Student: The target is the LexA repressor DNA-binding domain-containing protein from an Afipia species.

Target sequence: MNATARTVQFGLTPRQQECLDAIKAHIATHHCAPTRGELADALGLRSKGHVNLMLASLEARGWIKVQPNAARAIVVLSKTDDDLSPAVEAALQAHCERTGERRADIINDAVMLFLDGVAYDGDDL

Starting binder: SGEDQREMRRLSAEIQPLLARAQELLRKLKRMGLDEEKYQLYRRFIYNFEEMGSAAETVEEFEIPFDGSAFLVMKMEQAVRRLAAQ

Tutor: The structures and binding effects here are all predictions rather than measurements, and they may be mistaken.

Student: The first trial puts R44N+L72M+R81W into the binder. What happens?

Tutor: Predicted affinity falls, so the starting design remains the baseline, the best design so far. The swaps remove positive charges from helices 2 and 3 and make a helix 3 leucine a more flexible methionine. Neither design is placed reliably on the target, so contacts can't explain the difference.

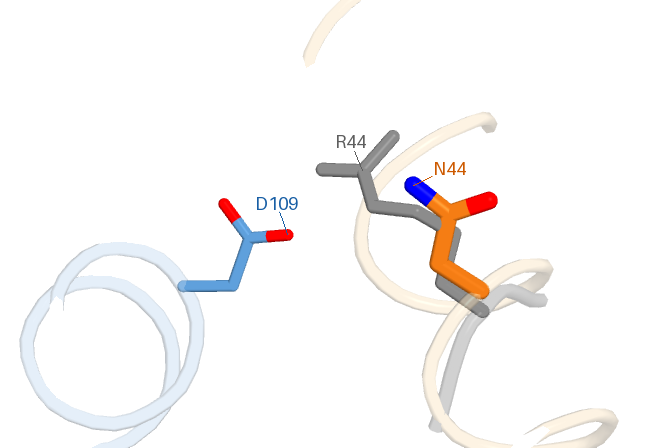
R44N is shown with target D109, with the old side chain gray, the new one orange and the target blue. Throughout, dashed lines are the polar contacts of just the one model drawn; a bond that most other predictions lack is treated as absent in the text.

Student: What about R44A alone?

Tutor: It is expected to hurt. Alanine cuts this long, charged helix 2 side chain back to a methyl group, but where the binder sits is still uncertain, and so is the cause.

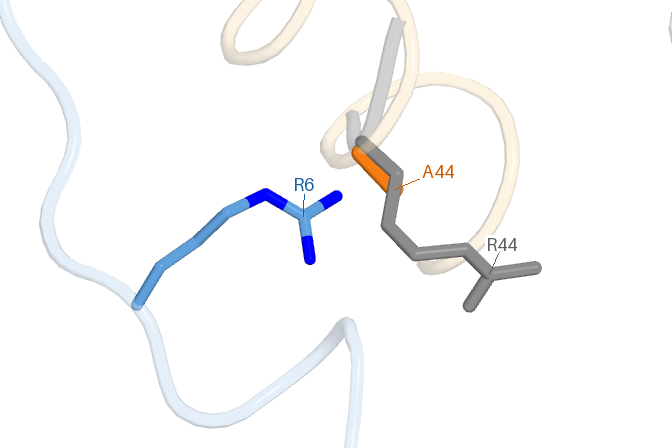
R44A is shown with target R6, the old binder laid onto the new pose.

Student: And K38E+R44Q?

Tutor: That is a poorer predicted binder too. One positive charge on helix 2 is reversed and another neutralized, again with no dependable interface to inspect. Each trial so far removes R44, which hints that arginine is useful there, though only R44A tests it alone.

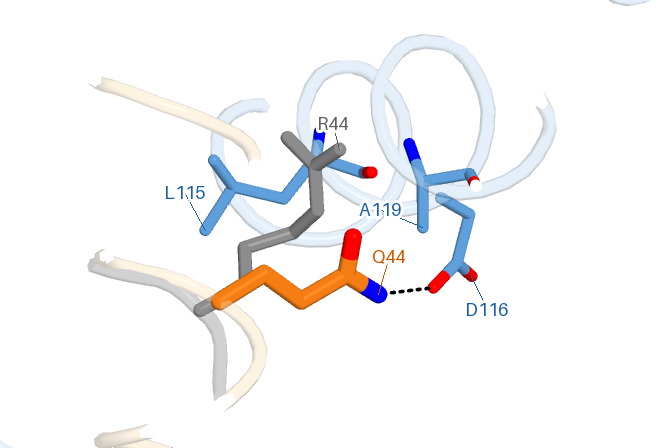
R44Q is shown with target L115, D116 and A119, the old binder laid onto the new pose.

Student: How does M74W+R82H, on helix 3, fare?

Tutor: Predicted affinity rises, and both swaps enter the baseline. The binder now has a well-defined position, with its H82 against target Y120, a plausible pairing of flat rings. Binder W74 makes no consistent contact with the target, though it might affect how the binder's own helices fit together. Since the swaps arrive together, neither can take the credit alone.

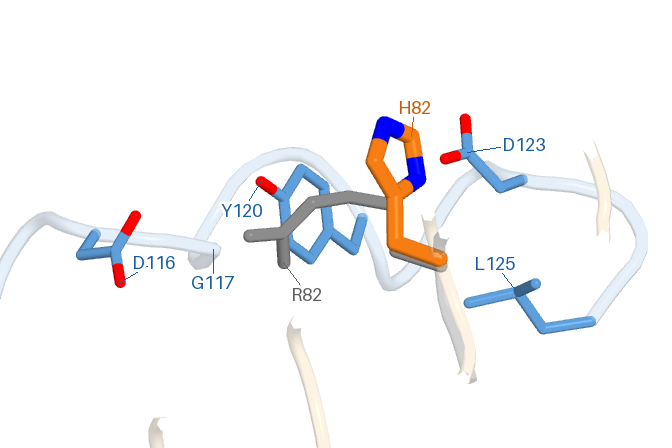
R82H is shown with target D116, G117, Y120, D123 and L125.

Student: From that baseline, what does F45V do?

Tutor: It is expected to help, and it is carried forward. On helix 2, the phenylalanine rests against target D109, A110 and L113, whereas the smaller valine only grazes D109 and L113. Elsewhere, binder I64 picks up target A91, while binder Q78 loses target G117. Less local contact doesn't explain a gain by itself; perhaps the smaller side chain lets the helices settle differently.

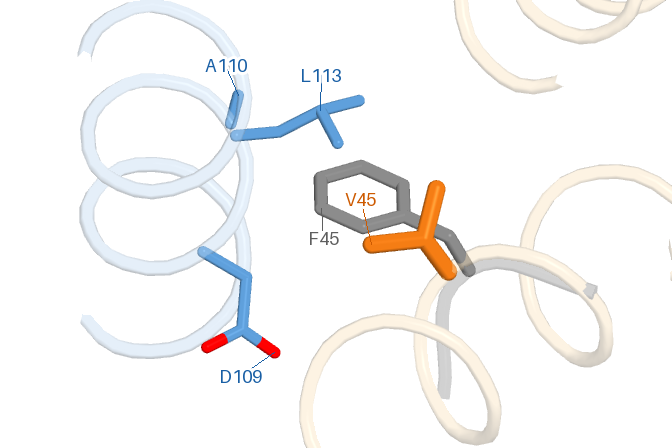
F45V is shown with target D109, A110 and L113.

Student: Next is A55S, further along helix 2.

Tutor: The serine version is expected to be a weaker binder. Either side chain lies against target R98, but with serine, binder E51 loses its hydrogen bond and packing with target H95, and binder I64 loses target V88. The added hydroxyl may nudge the interface out of alignment, and serine also favors a helix less than alanine does.

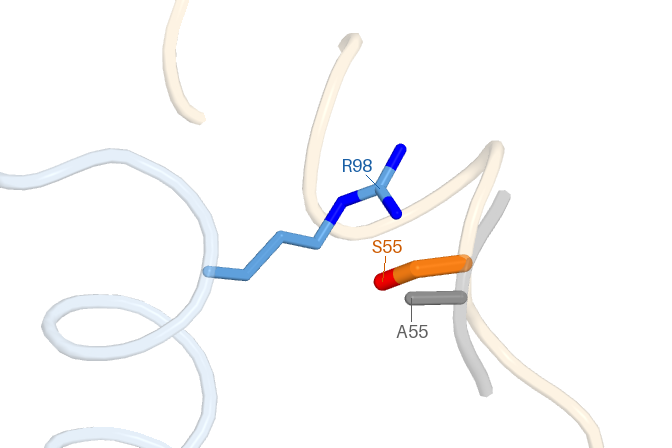
A55S is shown beside target R98.

Student: What comes of F71Y+Q78V on helix 3?

Tutor: Predicted affinity falls sharply. In the baseline, binder F71 sits against the hydrophobic target residues L113 and F114, and binder Q78 against target Y120. The variant has no reliable placement. Tyrosine may push a hydroxyl into a nonpolar patch, while valine has less reach than glutamine and suits a helix less well. Either or both could be responsible.

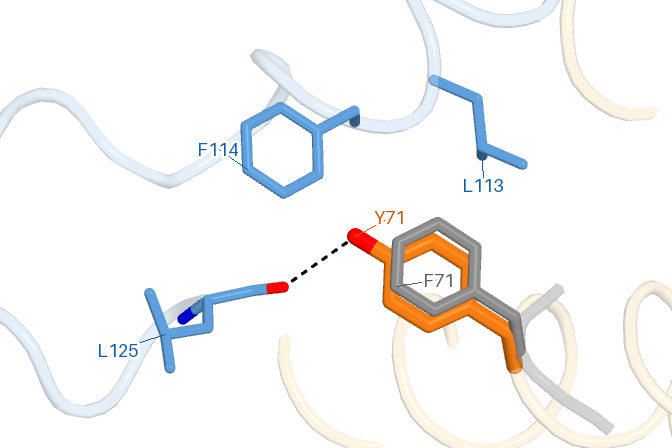
F71Y is shown with target L113, F114 and L125.

Student: S12R+E51D+H82R changes a residue in each helix. How does it compare?

Tutor: It is a poorer predicted binder. Position 12 has no lasting target contact either way. Binder D51 keeps the glutamate's hydrogen bond to target H95 and salt bridge to R98, but the shorter chain no longer touches T99. Binder R82 still meets target Y120 and adds salt bridges to D116 and D123. Meanwhile, binder K38 loses its hydrogen bond to target Y120, and binder I64 and K75 stop packing against target A91 and D116, respectively. These scattered losses may outweigh the new charge pairs.

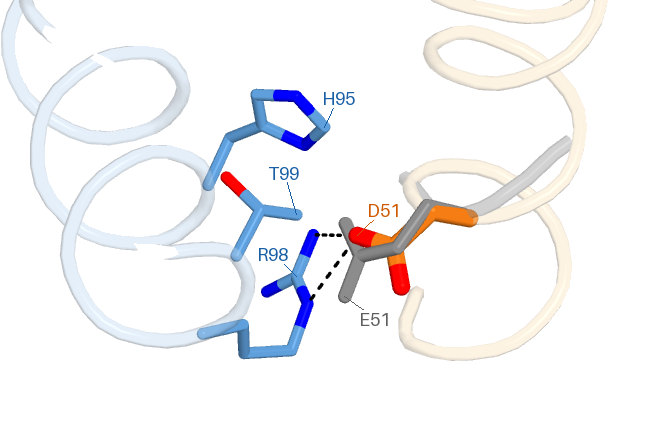
E51D is shown with target H95, R98 and T99.

Student: And I64F, on helix 3?

Tutor: That swap is expected to hurt. The ring meets the same target residues as isoleucine, V88 and A91, so the added bulk finds no new partner. Binder E51 also trades its hydrogen bond to target H95 for a backbone hydrogen bond with target R98. The H95 bond disappears with A55S too, which suggests it is worth preserving.

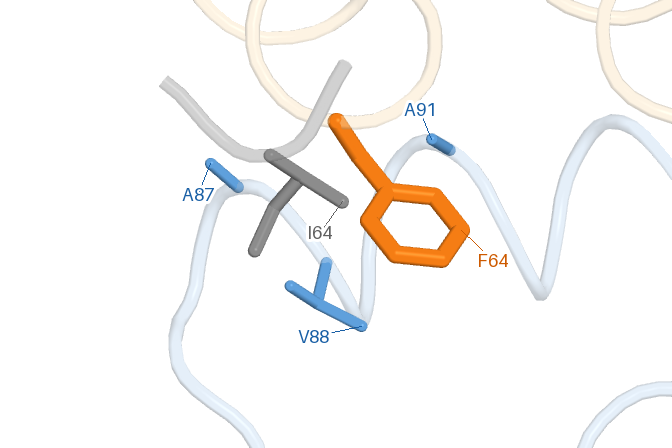
I64F is shown with target A87, V88 and A91.

Student: What is the outcome of N48T+L72Y?

Tutor: It gives a far poorer predicted binder. In the baseline, N48 on helix 2 touches and hydrogen bonds to target H95, and L72 on helix 3 leans on target L113. After the swaps, the binding arrangement is uncertain. Threonine may not reach the histidine, or tyrosine may be too large and polar for the leucine's place.

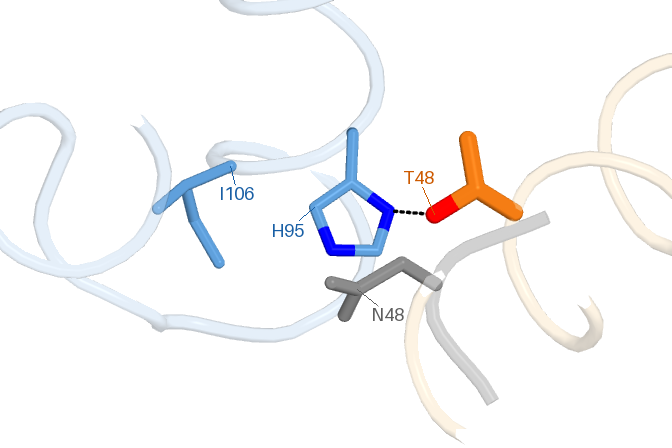
N48T is shown with target H95 and I106.

Student: How about E51D+A55E+K75E?

Tutor: Together they are expected to hurt badly, and the binder no longer docks convincingly. In the baseline, binder E51 engages target H95, R98 and T99, with binder A55 also against R98. On helix 3, K75 lies along target L113, F114 and D116 and hydrogen bonds to the backbone of F114 and D116. A charged glutamate can't donate those bonds and would probably repel D116. That is a plausible cause, though shortening residue 51 or enlarging residue 55 may contribute.

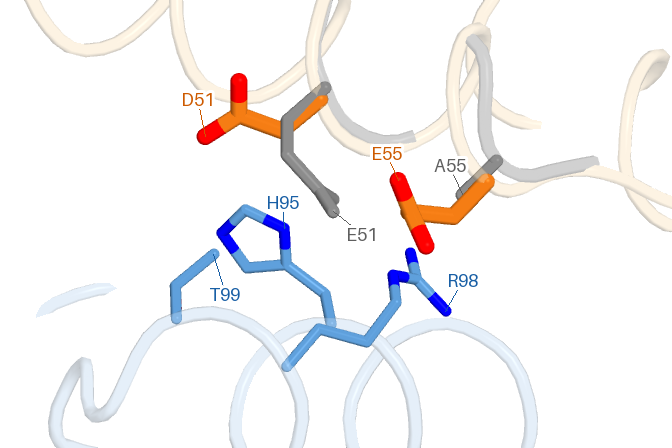
E51D and A55E are shown with target H95, R98 and T99.

Student: What happens with L41S+K75E+H82Q?

Tutor: Predicted affinity falls steeply, with no trustworthy placement left. Binder L41, on helix 2, normally covers target D109 and M112, which a small polar serine is unlikely to match. H82Q removes the ring that meets target Y120. K75E now appears in another large loss, adding to the suspicion, but it is again mixed with other swaps.

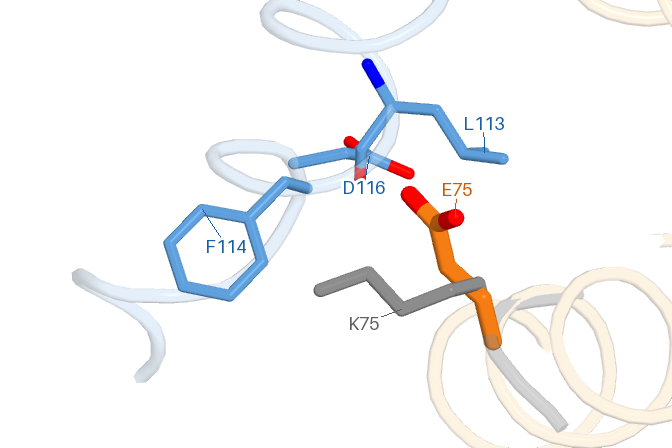
K75E is shown with target L113, F114 and D116.

Student: W74K+K75W exchanges two neighbors. What does that do?

Tutor: The result is expected to be a much weaker binder, and its position on the target is unresolved. Neighbors in a helix point about a hundred degrees apart: binder K75 reaches the target backbone, while W74 has no regular target partner. The exchange probably turns the lysine away and forces a bulky ring into its space.

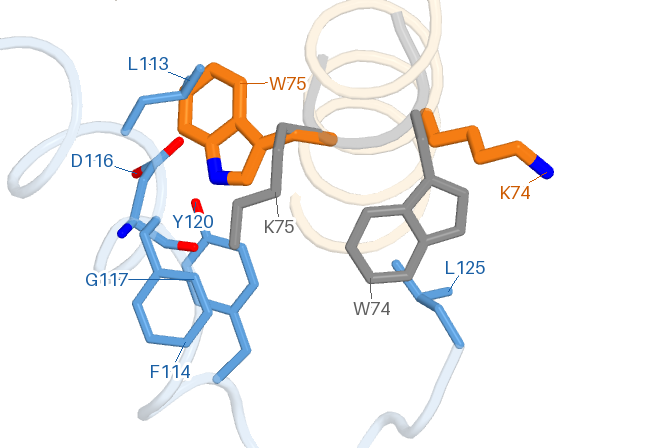
W74K and K75W are shown with target L113, F114, D116, G117, Y120 and L125.

Student: And Y42K+Q78N?

Tutor: This is a much poorer predicted binder. On helix 2 of the baseline, Y42 packs against target L113 and D116 and hydrogen bonds to D116, while binder Q78 touches target Y120. The variant's contacts can't be read reliably. Lysine could in principle pair with the aspartate, but it lacks the ring's broad surface, and asparagine may fall short of Y120.

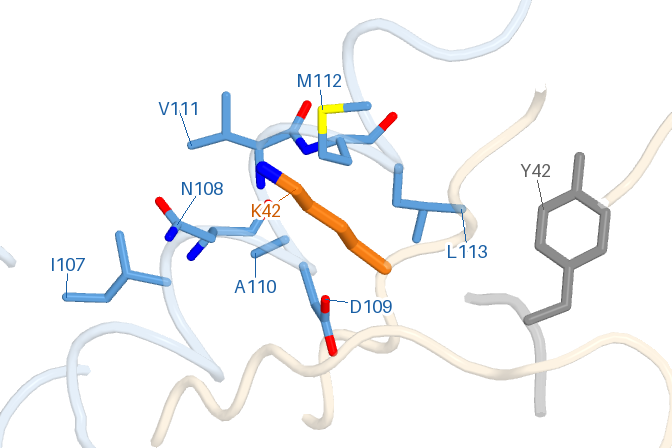
Y42K is shown with the target stretch from I107 to L113.

Student: What does N48R do?

Tutor: It raises predicted affinity and joins the baseline. The binder gives up asparagine's hydrogen bond to target H95, but arginine still lies against that ring, extends to target I106 and D109, and forms salt bridges with E101 and D109. A long chain with a positive tip seems well suited to a site where nonpolar surface is flanked by acids.

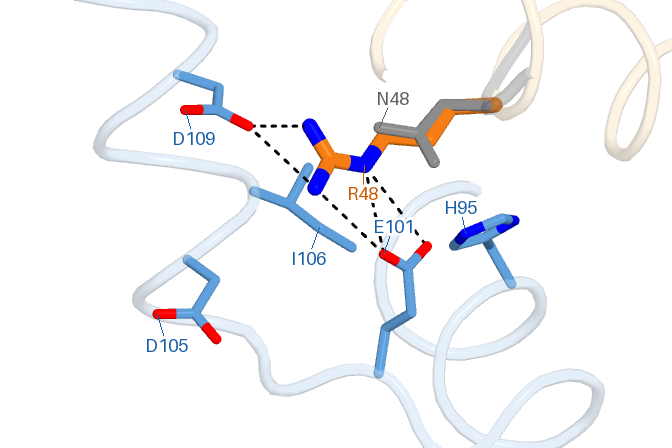
N48R is shown with target H95, E101, D105, I106 and D109.

Student: With that in place, how does V45F+P65V+S69A fare?

Tutor: It is expected to be a stronger binder and becomes the baseline. Where binder V45 only brushes target L113, the restored phenylalanine meets D109, A110 and L113, and binder L41 gains contact with L113 too. Binder positions 65 and 69 make no persistent target contact before or after, but replacing proline and serine may steady helix 3. Since F45V alone is favored earlier, the ring may suit this new background, or the other swaps may supply the gain.

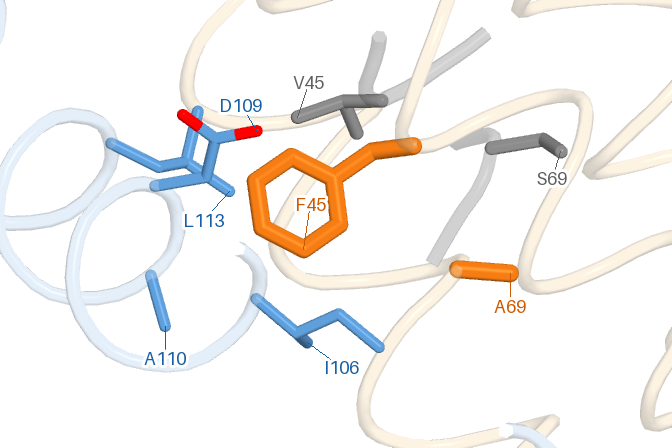
V45F and S69A are shown with target I106, D109, A110 and L113.

Student: Which design comes out best overall?

Tutor: That last baseline, a far better predicted binder than the start. It carries N48R+P65V+S69A+M74W+R82H, with position 45 back to phenylalanine, and its interface is modelled with confidence.

Final binder: SGEDQREMRRLSAEIQPLLARAQELLRKLKRMGLDEEKYQLYRRFIYRFEEMGSAAETVEEFEIVFDGAAFLVWKMEQAVRHLAAQ

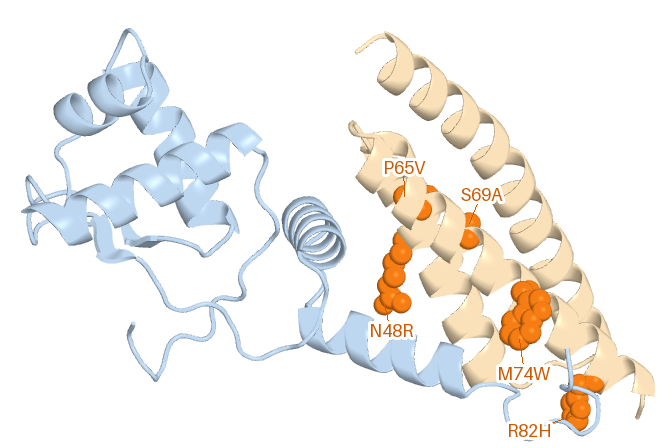
The final complex shows the target in pale blue and the binder in pale orange, with side chains that differ from the start as orange spheres.

Student: So what does this target want from a binder?

Tutor: The predictions favor a hydrophobic center on helices 2 and 3, bordered by matching charges. Binder L41, Y42, F45, F71 and L72 gather around target L113 and suit nonpolar or aromatic side chains, with the preferred size at 45 unsettled. Positive side chains face the target's acids: binder R48, supported by a swap of its own, pairs with E101 and D109, binder R44 with D109, and binder K38 with D116. Binder K75 donates hydrogen bonds to the target backbone.

At one end, the predictions favor a glutamate at 51 to engage target H95, R98 and T99, a small alanine at 55, and isoleucine at 64 against target A87 and V88. At the other, binder H82 offers a ring to target Y120.

They argue against serine at 55, phenylalanine at 64 and, in the starting design, alanine at 44. The largest predicted losses follow combined swaps that alter Y42, F71, L72 or K75, so those are best preserved, even though no single swap can be blamed.